An antibody Fv against a bacterial barstar-superfamily protein

The binder covers a largely helical face of a bacterial barstar-superfamily protein, together with the neighbouring loops. This surface is rich in aspartate and glutamate, with exposed aromatic side chains among them and arginines to one side.

Target sequence: MAQVTFDTASVRDWQSFHDVSMRTFGFPNFYGRNMNAWIDCLTYLDEGDGMSSFILGPDELLHIHVPDFAIFAARLPDVSSAFLDCVAFANQRYVEREGTSRLSLVLQ

Starting Fv: VH: QVQLVQSGAEVKKPGASVKVSCKASGYTFTRVTMNWVRQAPGQGLEWMGDIEFKKGSTQYDKKFQGRVTMTRDTSISTAYMELSRLRSDDTAVYYCARHTLGLYGGEDDNVWGQGTTVTVSS VL: DIQMTQSPSFLSASVGDRVTITCRASQGVYDNLAWYQQKPEKAPKRLIYASSNLASGVPSRFSGSGSGTEFTLTISSLQPEDFATYYCQQDNRHRWTFGQGTKLEIK

Co-folded model of the target and the binder:
């Protein structure tokens, strides 16, 4: 079962959001540090091409634990909204492509 | 260094179709989208849509939905844009533009073709 | 869906001037905003990506800022080669919308 914890306490702004994203998901060193690049890396979790640390199997989900989400959202509303929107968009891409989602948010 | 070379200029009559090609040469990443952008004489840039090269997924701007088809042939690193039922206001320079997925700001991240002039006249 | 409005549409300036071009999105686009320079009969060239990042090979006199709906391109000291048309472009979810352009001419 693939799981990660997104360290919301370390996110202070857009720059640190991308820092946390890179170490959480294993994005490559050339990662573009924008939400398009973020979506790209997360829509290819089933590929072993270095866009992330994962190679998800045919029915495997990545469970993303998000501690203190309410505090995170209150503190950084634009960043947290982007987080939720882009997870949803990545899942939409998986649904269109293969009929099922691959990302599971566990808001805590 | 990646270069995009587009097919030559086209002159078409209203109602016809045009198919523009865009070939990538040099070193290439496997994860790219090919975007198509047009520019009518004296006008700004207008995005038409894109195709994701490896998986073939497309998205089109609503203005062109139903008239545009984007395809690619991965074996020759070439993307195609076909626009049907041409009108005189489709006269423009058509550009292909390549983006490398997940990589922004690198030398080969945002590469544009030279443009293909399509003239639609009676 | 997303409309991009640039201001001004036309700008006349002298070499050495500091100029600012603004761009407003009809909806929030996060940091998904690029700036392009286009010279006559040439393909556009990207200057700025992700709102504030300088593209490879672009001189440091160019800078970008903003997020959400309001964005700015600044040229700190105009050079002769900077007279061109500038476009903002949102690329949220890889869907592109360009602003109408700002033509920057020599005064």
């Amino acid at each position: 079962m693939a799981q990660v914890t997104f360290d919301t306490a370390s996110v202070r702004d857009w720059q640190s959001f991308h820092d946390v994203s890179m170490r959480t998901f294993g994005f490559p060193n050339f990662y573009g540090r924008n939400m398009n690049a973020w979506i790209d890396c997360l829509t290819y979790l089933d590929e072993g091409d270095g866009m992330s640390s994962f190679i998800l199997g045919p029915d495997e989900l990545l469970h993303i634990h998000v501690p203190d989400f309410a505090i995170f959202a209150a503190r950084l509303p634009d960043v947290s909204s982007a987080f939720l929107d882009c997870v949803a968009f990545a899942n939409q891409r998986y649904v269109e492509r293969e009929g099922t989602s691959r990302l599971s948010l566990v808001l805590q | 260094q990646v270069q995009l070379v587009q097919s030559g200029a086209e002159v078409k009559k209203p109602g016809a179709s045009v198919k523009v090609s865009c070939k990538a040469s040099g070193y290439t990443f496997t994860r790219v989208t090919m975007n198509w952008v047009r520019q009518a004489p004296g006008q700004g840039l207008e995005w038409m849509g894109d195709i994701e090269f490896k998986k073939g997924s497309t998205q089109y701007d609503k203005k062109f939905q139903g008239r545009v088809t984007m395809t690619r042939d991965t074996s020759i690193s070439t993307a195609y844009m076909e626009l049907s039922r041409l009108r005189s206001d489709d006269t423009a320079v058509y550009y292909c533009a390549r983006h490398t997925l997940g990589l922004y700001g690198g030398e080969d991240d945002n590469v544009w073709g030279q443009g293909t002039t399509v003239t639609v006249s009676s | 869906d997303i409309q991009m409005t640039q201001s001004p549409s036309f700008l006349s300036a002298s070499v050495g001037d500091r100029v600012t071009i603004t761009c407003r999105a009809s909806q929030g686009v996060y940091d998904n905003l690029a700036w392009y320079q286009q010279k006559p009969e040439k393909a556009p060239k990207r200057l700025i990506y992700a709102s504030s990042n300088l593209a490879s090979g672009v001189p440091s006199r160019f800078s970008g800022s903003g997020s959400g709906t309001e964005f700015t391109l600044t040229i700190s000291s105009l050079q002769p080669e900077d007279f061109a048309t500038y476009y903002c472009q949102q690329d949220n979810r890889h869907r592109w919308t360009f602003g109408q352009g700002t033509k920057l001419e020599i005064k």

The structures and outcomes are all computed, so experiments might tell a different story. Binder residues carry H: for the heavy chain or L: for the light chain and are numbered sequentially along each; residues without a prefix belong to the target. Each mutant is made from the parent, the best design so far.

1. Compared with the parent, the binder carrying L:Y30F/L:D31Q/L:N92F shows essentially no change in predicted affinity. In CDR-L1, L:Phe30 still lies against Trp14 and Ala82 but lacks the hydroxyl that bonded to Asp85, and L:Gln31 gives up the aspartate's contact with Asn34. In CDR-L3, L:Phe92 reaches Cys86, where the asparagine only grazed Asn36. The gain and the losses may cancel, and the parent stays.

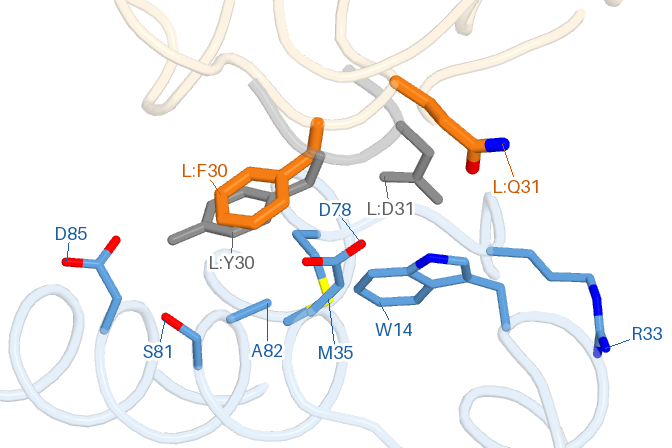
L:Y30F/L:D31Q near Trp14, Ala82 and Asp85, with old side chains in gray, new ones in orange and target residues in blue. In every panel, a dashed line is a polar contact in that particular model; the discussion ignores those that don't recur across predictions.

2. I'd call H:N110L/L:R93F a predicted winner for binding. L:Phe93 keeps the arginine's backbone hydrogen bond to Asn36 and its contact with Phe89, and adds Ile39 and Cys86. A ring should suit that nonpolar patch better than a charge does. Neither residue at H:110 holds a contact with the target, so I suspect the phenylalanine, though the replacements are not tested apart. Both are carried forward.

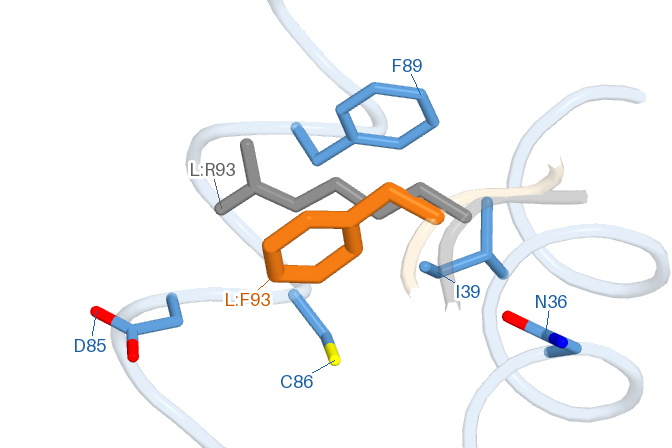
L:R93F with Asn36, Ile39, Cys86 and Phe89.

3. If you make H:R31Y/H:Y104H, predicted binding goes up. In CDR-H1, H:Tyr31 trades the arginine's salt bridge to Asp49 for a hydrogen bond and leaves Tyr44 and Met51. In CDR-H3, H:His104 stays against Asn36 and Ala37, as the tyrosine did, while adding a hydrogen bond to Asp40 and a backbone bond to Asn34. The H:Leu103 backbone also bonds to Asn34, and H:Ser57 to Arg97. A better-seated CDR-H3 may be part of the gain. This mutant becomes the parent.

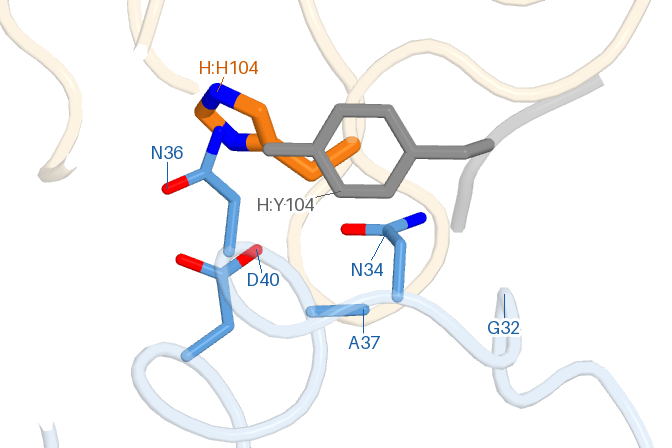
H:Y104H with Asn34, Asn36, Ala37 and Asp40.

4. For H:E52D/H:K55R, the prediction reads roughly affinity-neutral. In CDR-H2, the shorter H:Asp52 keeps the hydrogen bond to Tyr44 but loses the packing there and the salt bridge to Arg97, which H:Ser57 also releases. H:Arg55 reproduces the lysine's salt bridges to Asp46 and Glu47. The lost links to Arg97 therefore look dispensable. The parent is unchanged.

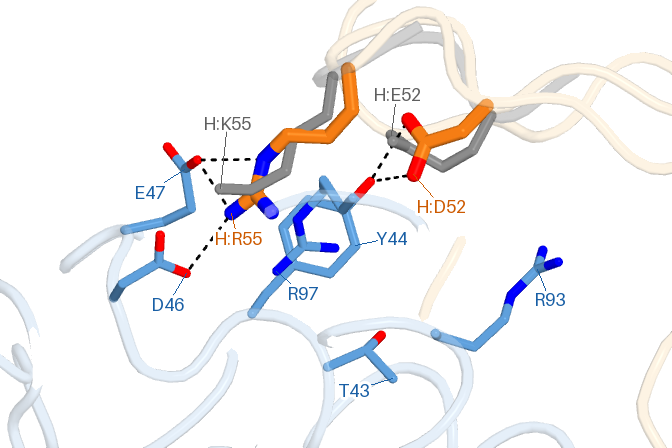
H:E52D/H:K55R beside Tyr44, Asp46, Glu47 and Arg97.

5. With H:L101R/L:H94P in place, the binder is expected to bind far worse. H:Arg101 retains the leucine's contacts with Asp40 and Tyr44, and even adds hydrogen bonds and a salt bridge to Asp49. L:Pro94, however, loses the histidine's hydrogen bonds to Asn36 and Asp40 and its contact with Ile39. Proline has no amide hydrogen and constrains the backbone, which makes it the likelier cause. Neither replacement is kept.

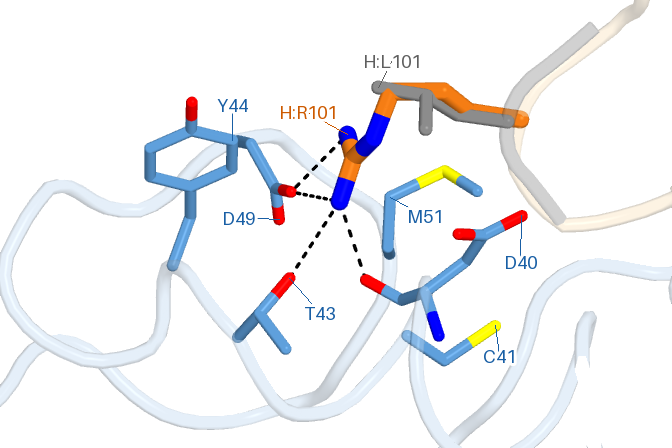
H:L101R with Asp40, Thr43, Tyr44 and Asp49.

6. On this prediction, H:E52L/H:L103Q would make binding much weaker. H:Leu52 touches Tyr44 but cannot hydrogen-bond to it or pair with Arg97. H:Gln103 stays on Phe30 without the backbone bond to Asn34. The binder shifts, and H:Lys54 and H:Lys55 come off Tyr44, suggesting that the lost polar contacts help set its orientation. The parent stands.

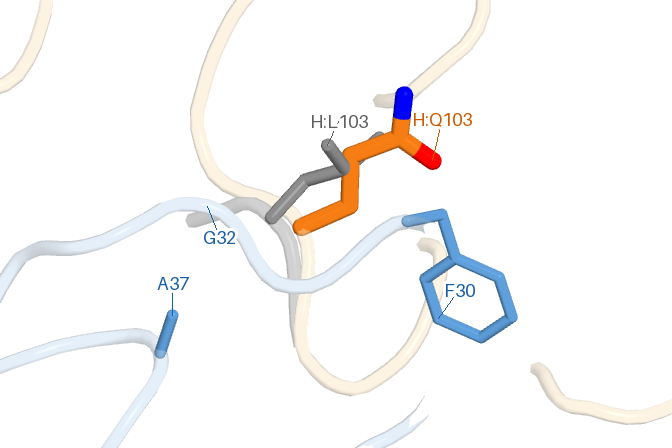
H:L103Q near Phe30, Gly32 and Ala37.

7. Relative to the parent, the H:Y31R/H:L103Y mutant shows a loss of predicted affinity. The restored H:Arg31 forms salt bridges with Glu47 and Asp49 in place of the tyrosine's hydrogen bond. H:Tyr103 still meets Phe30, but both it and H:His104 lose their backbone bonds to Asn34. The extra charge pairing apparently cannot make up for a disturbed CDR-H3, and the mutant is dropped.

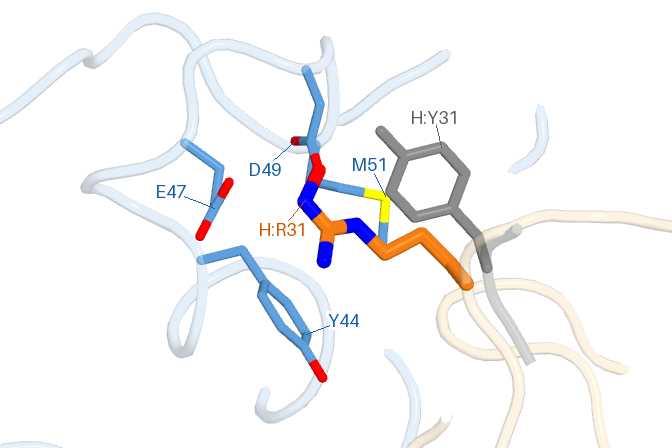
H:Y31R with Tyr44, Glu47, Asp49 and Met51.

8. I'd call H:K55Q/H:G102N/L:F93H a loser for predicted binding, by a wide margin. The complex cannot be modelled with confidence, so there are no new contacts to interpret. In the parent, H:Lys55 pairs with Asp46 and Glu47, the H:Gly102 backbone bonds to Gly32 and Asp40, and L:Phe93 covers Cys86 and Phe89. Any of these could suffer. The parent is retained.

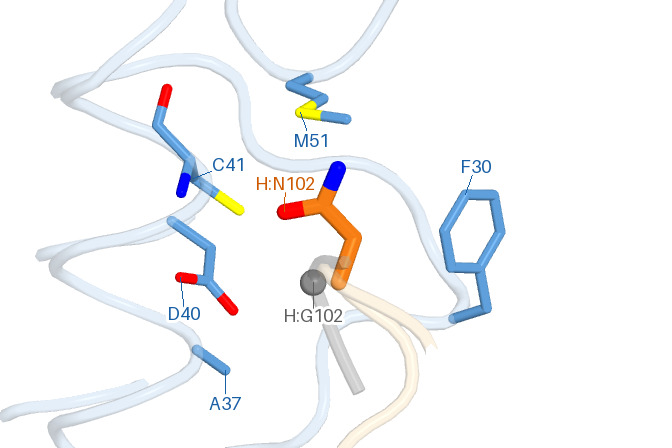
H:G102N with Phe30, Ala37, Asp40 and Cys41.

9. Make H:K55Y/H:H104L, and modelled binding goes down. H:Tyr55 offers only a hydrogen bond to Glu47, where lysine formed salt bridges with it and Asp46. H:Leu104 rests on Asn34 but forfeits the histidine's bonds to Asn34 and Asp40. Each replacement takes a good partner away from a target carboxylate, which may explain the decline. Neither goes forward.

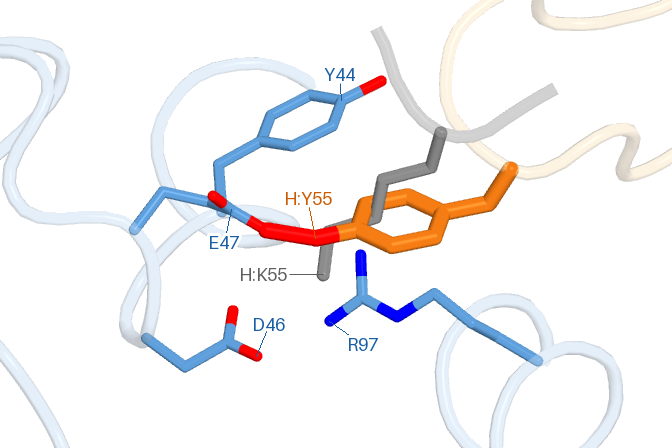
H:K55Y beside Tyr44, Asp46, Glu47 and Arg97.

10. For H:E52W/L:Y30Q, the prediction reads strongly affinity-reducing. L:Gln30 preserves the tyrosine's contact with Ala82 and its hydrogen bond to Asp85. The bulky H:Trp52 leans on Tyr44 and Glu47 without the glutamate's polar bonds. The binder moves and the CDR-H2 lysines again leave Tyr44, so I suspect H:52 more than L:30. The parent stays.

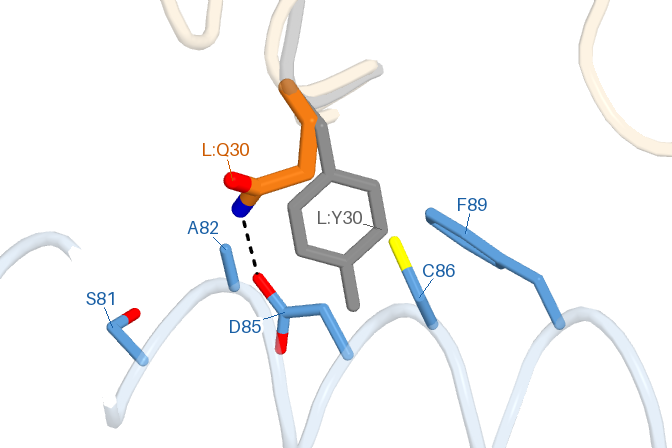
L:Y30Q near Ala82, Asp85 and Phe89, with the old binder laid onto the new pose.

11. With H:K55Y/H:L103R in place, the binder plausibly binds worse, going by the prediction. H:Tyr55 again exchanges salt bridges for a hydrogen bond to Glu47. H:Arg103 remains on Phe30, but its backbone bonds to Gly32 instead of Asn34, and L:His94 loses its hydrogen bonding to Asn36. Both the missing charge pairs and the rearranged bonds could contribute. The mutant is set aside.

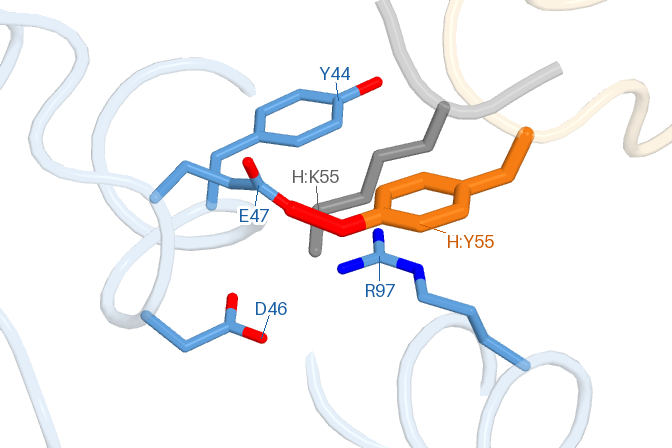
H:K55Y with Tyr44, Asp46, Glu47 and Arg97 around it.

12. As computed, H:L101I/H:G102E/L:F93Y would make binding weaker. H:Ile101 keeps the leucine's contacts, and L:Tyr93 still covers the nonpolar patch while adding a hydrogen bond to Asp85. H:Glu102 loses the glycine's backbone bonds to Gly32 and Asp40, and H:Leu103 and H:His104 lose theirs to Asn34. There is probably little room for a side chain at H:102, least of all an acidic one near Asp40. The parent is kept.

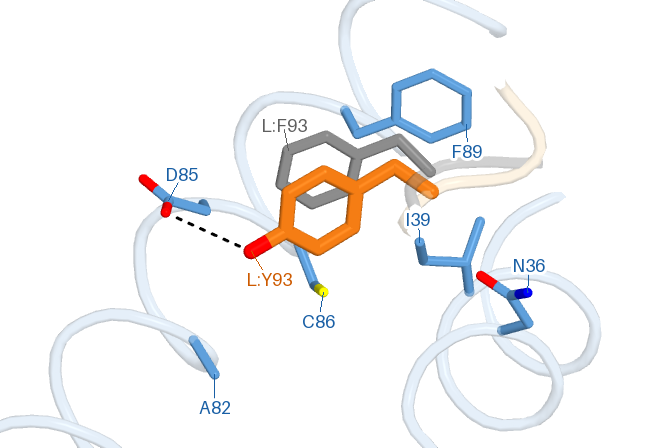
L:F93Y with Ile39, Asp85, Cys86 and Phe89.

13. Against the parent, the binder carrying H:S57T/H:H104R/L:H94Y shows a gain in predicted affinity. H:Arg104 turns the histidine's hydrogen bond to Asp40 into a salt bridge and keeps the backbone bond to Asn34. L:Tyr94 gives up hydrogen bonding to Asn36, but bonds to both the side chain and backbone of Asp40 and extends to Phe89 and Arg93. H:Thr57 loses the serine's bond to Arg97. Fuller engagement of Asp40 from both chains is a reasonable explanation, and all three replacements enter the parent.

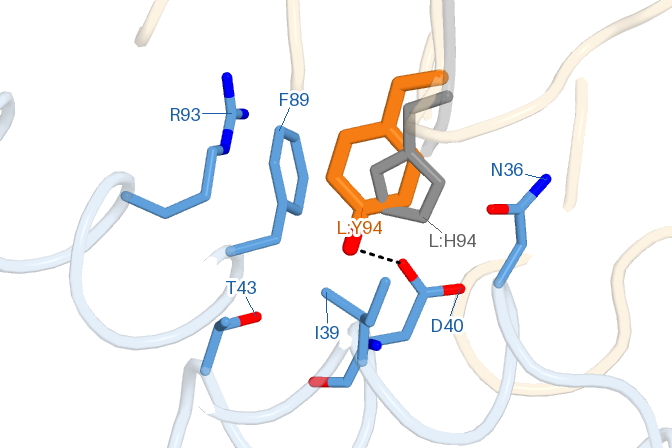
L:H94Y with Asn36, Ile39, Asp40, Phe89 and Arg93.

14. I'd call H:E52A/H:K55D a heavy loser in predicted binding. H:Ala52 cannot hydrogen-bond to Tyr44, and H:Asp55 puts a negative charge where lysine paired with Asp46 and Glu47, so repulsion seems likely. Neither new residue stays in contact with the target. The binder shifts, breaking the bonds from H:Tyr31 to Asp49 and from H:Leu103 to Asn34. The parent is unchanged.

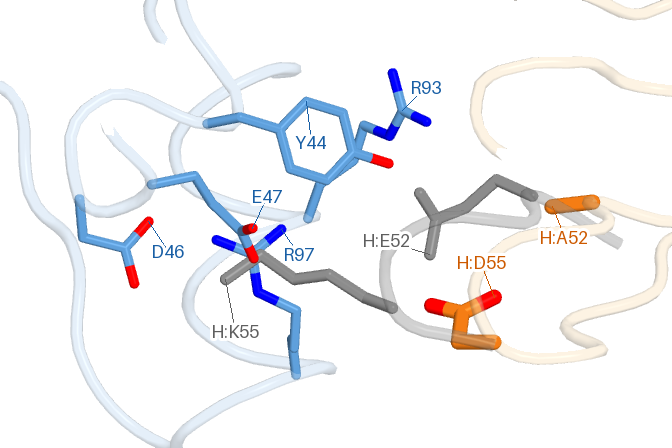
H:E52A/H:K55D near Tyr44, Asp46, Glu47 and Arg97.

15. If you make H:Y31N/H:L101W/L:F93W, computed binding falls sharply. H:Asn31 only brushes Asp49 and Met51, whereas the tyrosine lay against these and Tyr44 and bonded to Asp49. The tryptophans keep most of the earlier packing, but the L:93 backbone bond moves from Asn36 to the target's Arg93. H:Lys54 loses its salt bridge to Glu47, and H:Leu103 its bond to Asn34. Too little bulk at H:31 and too much elsewhere may both matter. The parent stands.

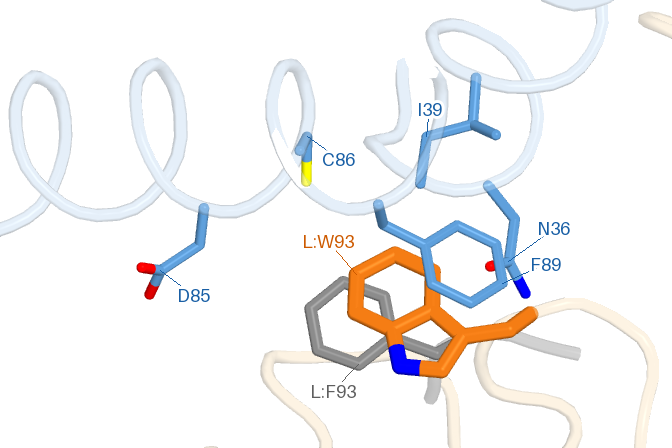
L:F93W with Asn36, Ile39, Cys86 and Phe89.

The best design is mutant 13, which is predicted to bind far better than the starting Fv and has a confidently modelled interface. It differs from the start by H:R31Y/H:S57T/H:Y104R/H:N110L/L:R93F/L:H94Y.

Final Fv: VH: QVQLVQSGAEVKKPGASVKVSCKASGYTFTYVTMNWVRQAPGQGLEWMGDIEFKKGTTQYDKKFQGRVTMTRDTSISTAYMELSRLRSDDTAVYYCARHTLGLRGGEDDLVWGQGTTVTVSS VL: DIQMTQSPSFLSASVGDRVTITCRASQGVYDNLAWYQQKPEKAPKRLIYASSNLASGVPSRFSGSGSGTEFTLTISSLQPEDFATYYCQQDNFYRWTFGQGTKLEIK

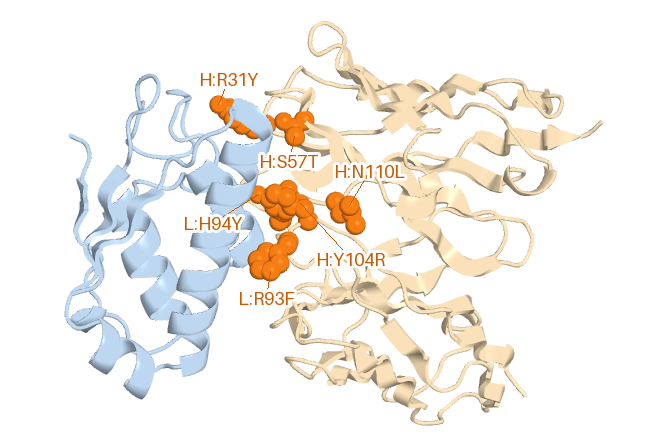
The whole final complex, with the target in pale blue, the binder in pale orange and side chains that differ from the start as orange spheres.

Because the replacements always come in groups, the preference at each position is an inference. The predictions favor a binder centred on Asp40, with arginine at H:104 to pair with it, tyrosine at L:94 to hydrogen-bond to it, and leucine at H:101 lying across it and Tyr44. Glycine at H:102 and leucine at H:103 go with a CDR-H3 backbone that bonds to Gly32 and Asn34. Phenylalanine at L:93 suits the nonpolar patch of Ile39, Cys86 and Phe89.

Along the acidic loop, they favor positive charges at H:54 and H:55, with lysine or arginine serving at the latter, and tyrosine at H:31 against Asp49. At H:52 they favor a glutamate or aspartate that hydrogen-bonds to Tyr44; every mutant without one shifts and is predicted to bind far worse. The other changes to avoid are a neutral or acidic H:55, a side chain at H:102, proline at L:94, and replacements that pull the CDR-H3 backbone away from Asn34.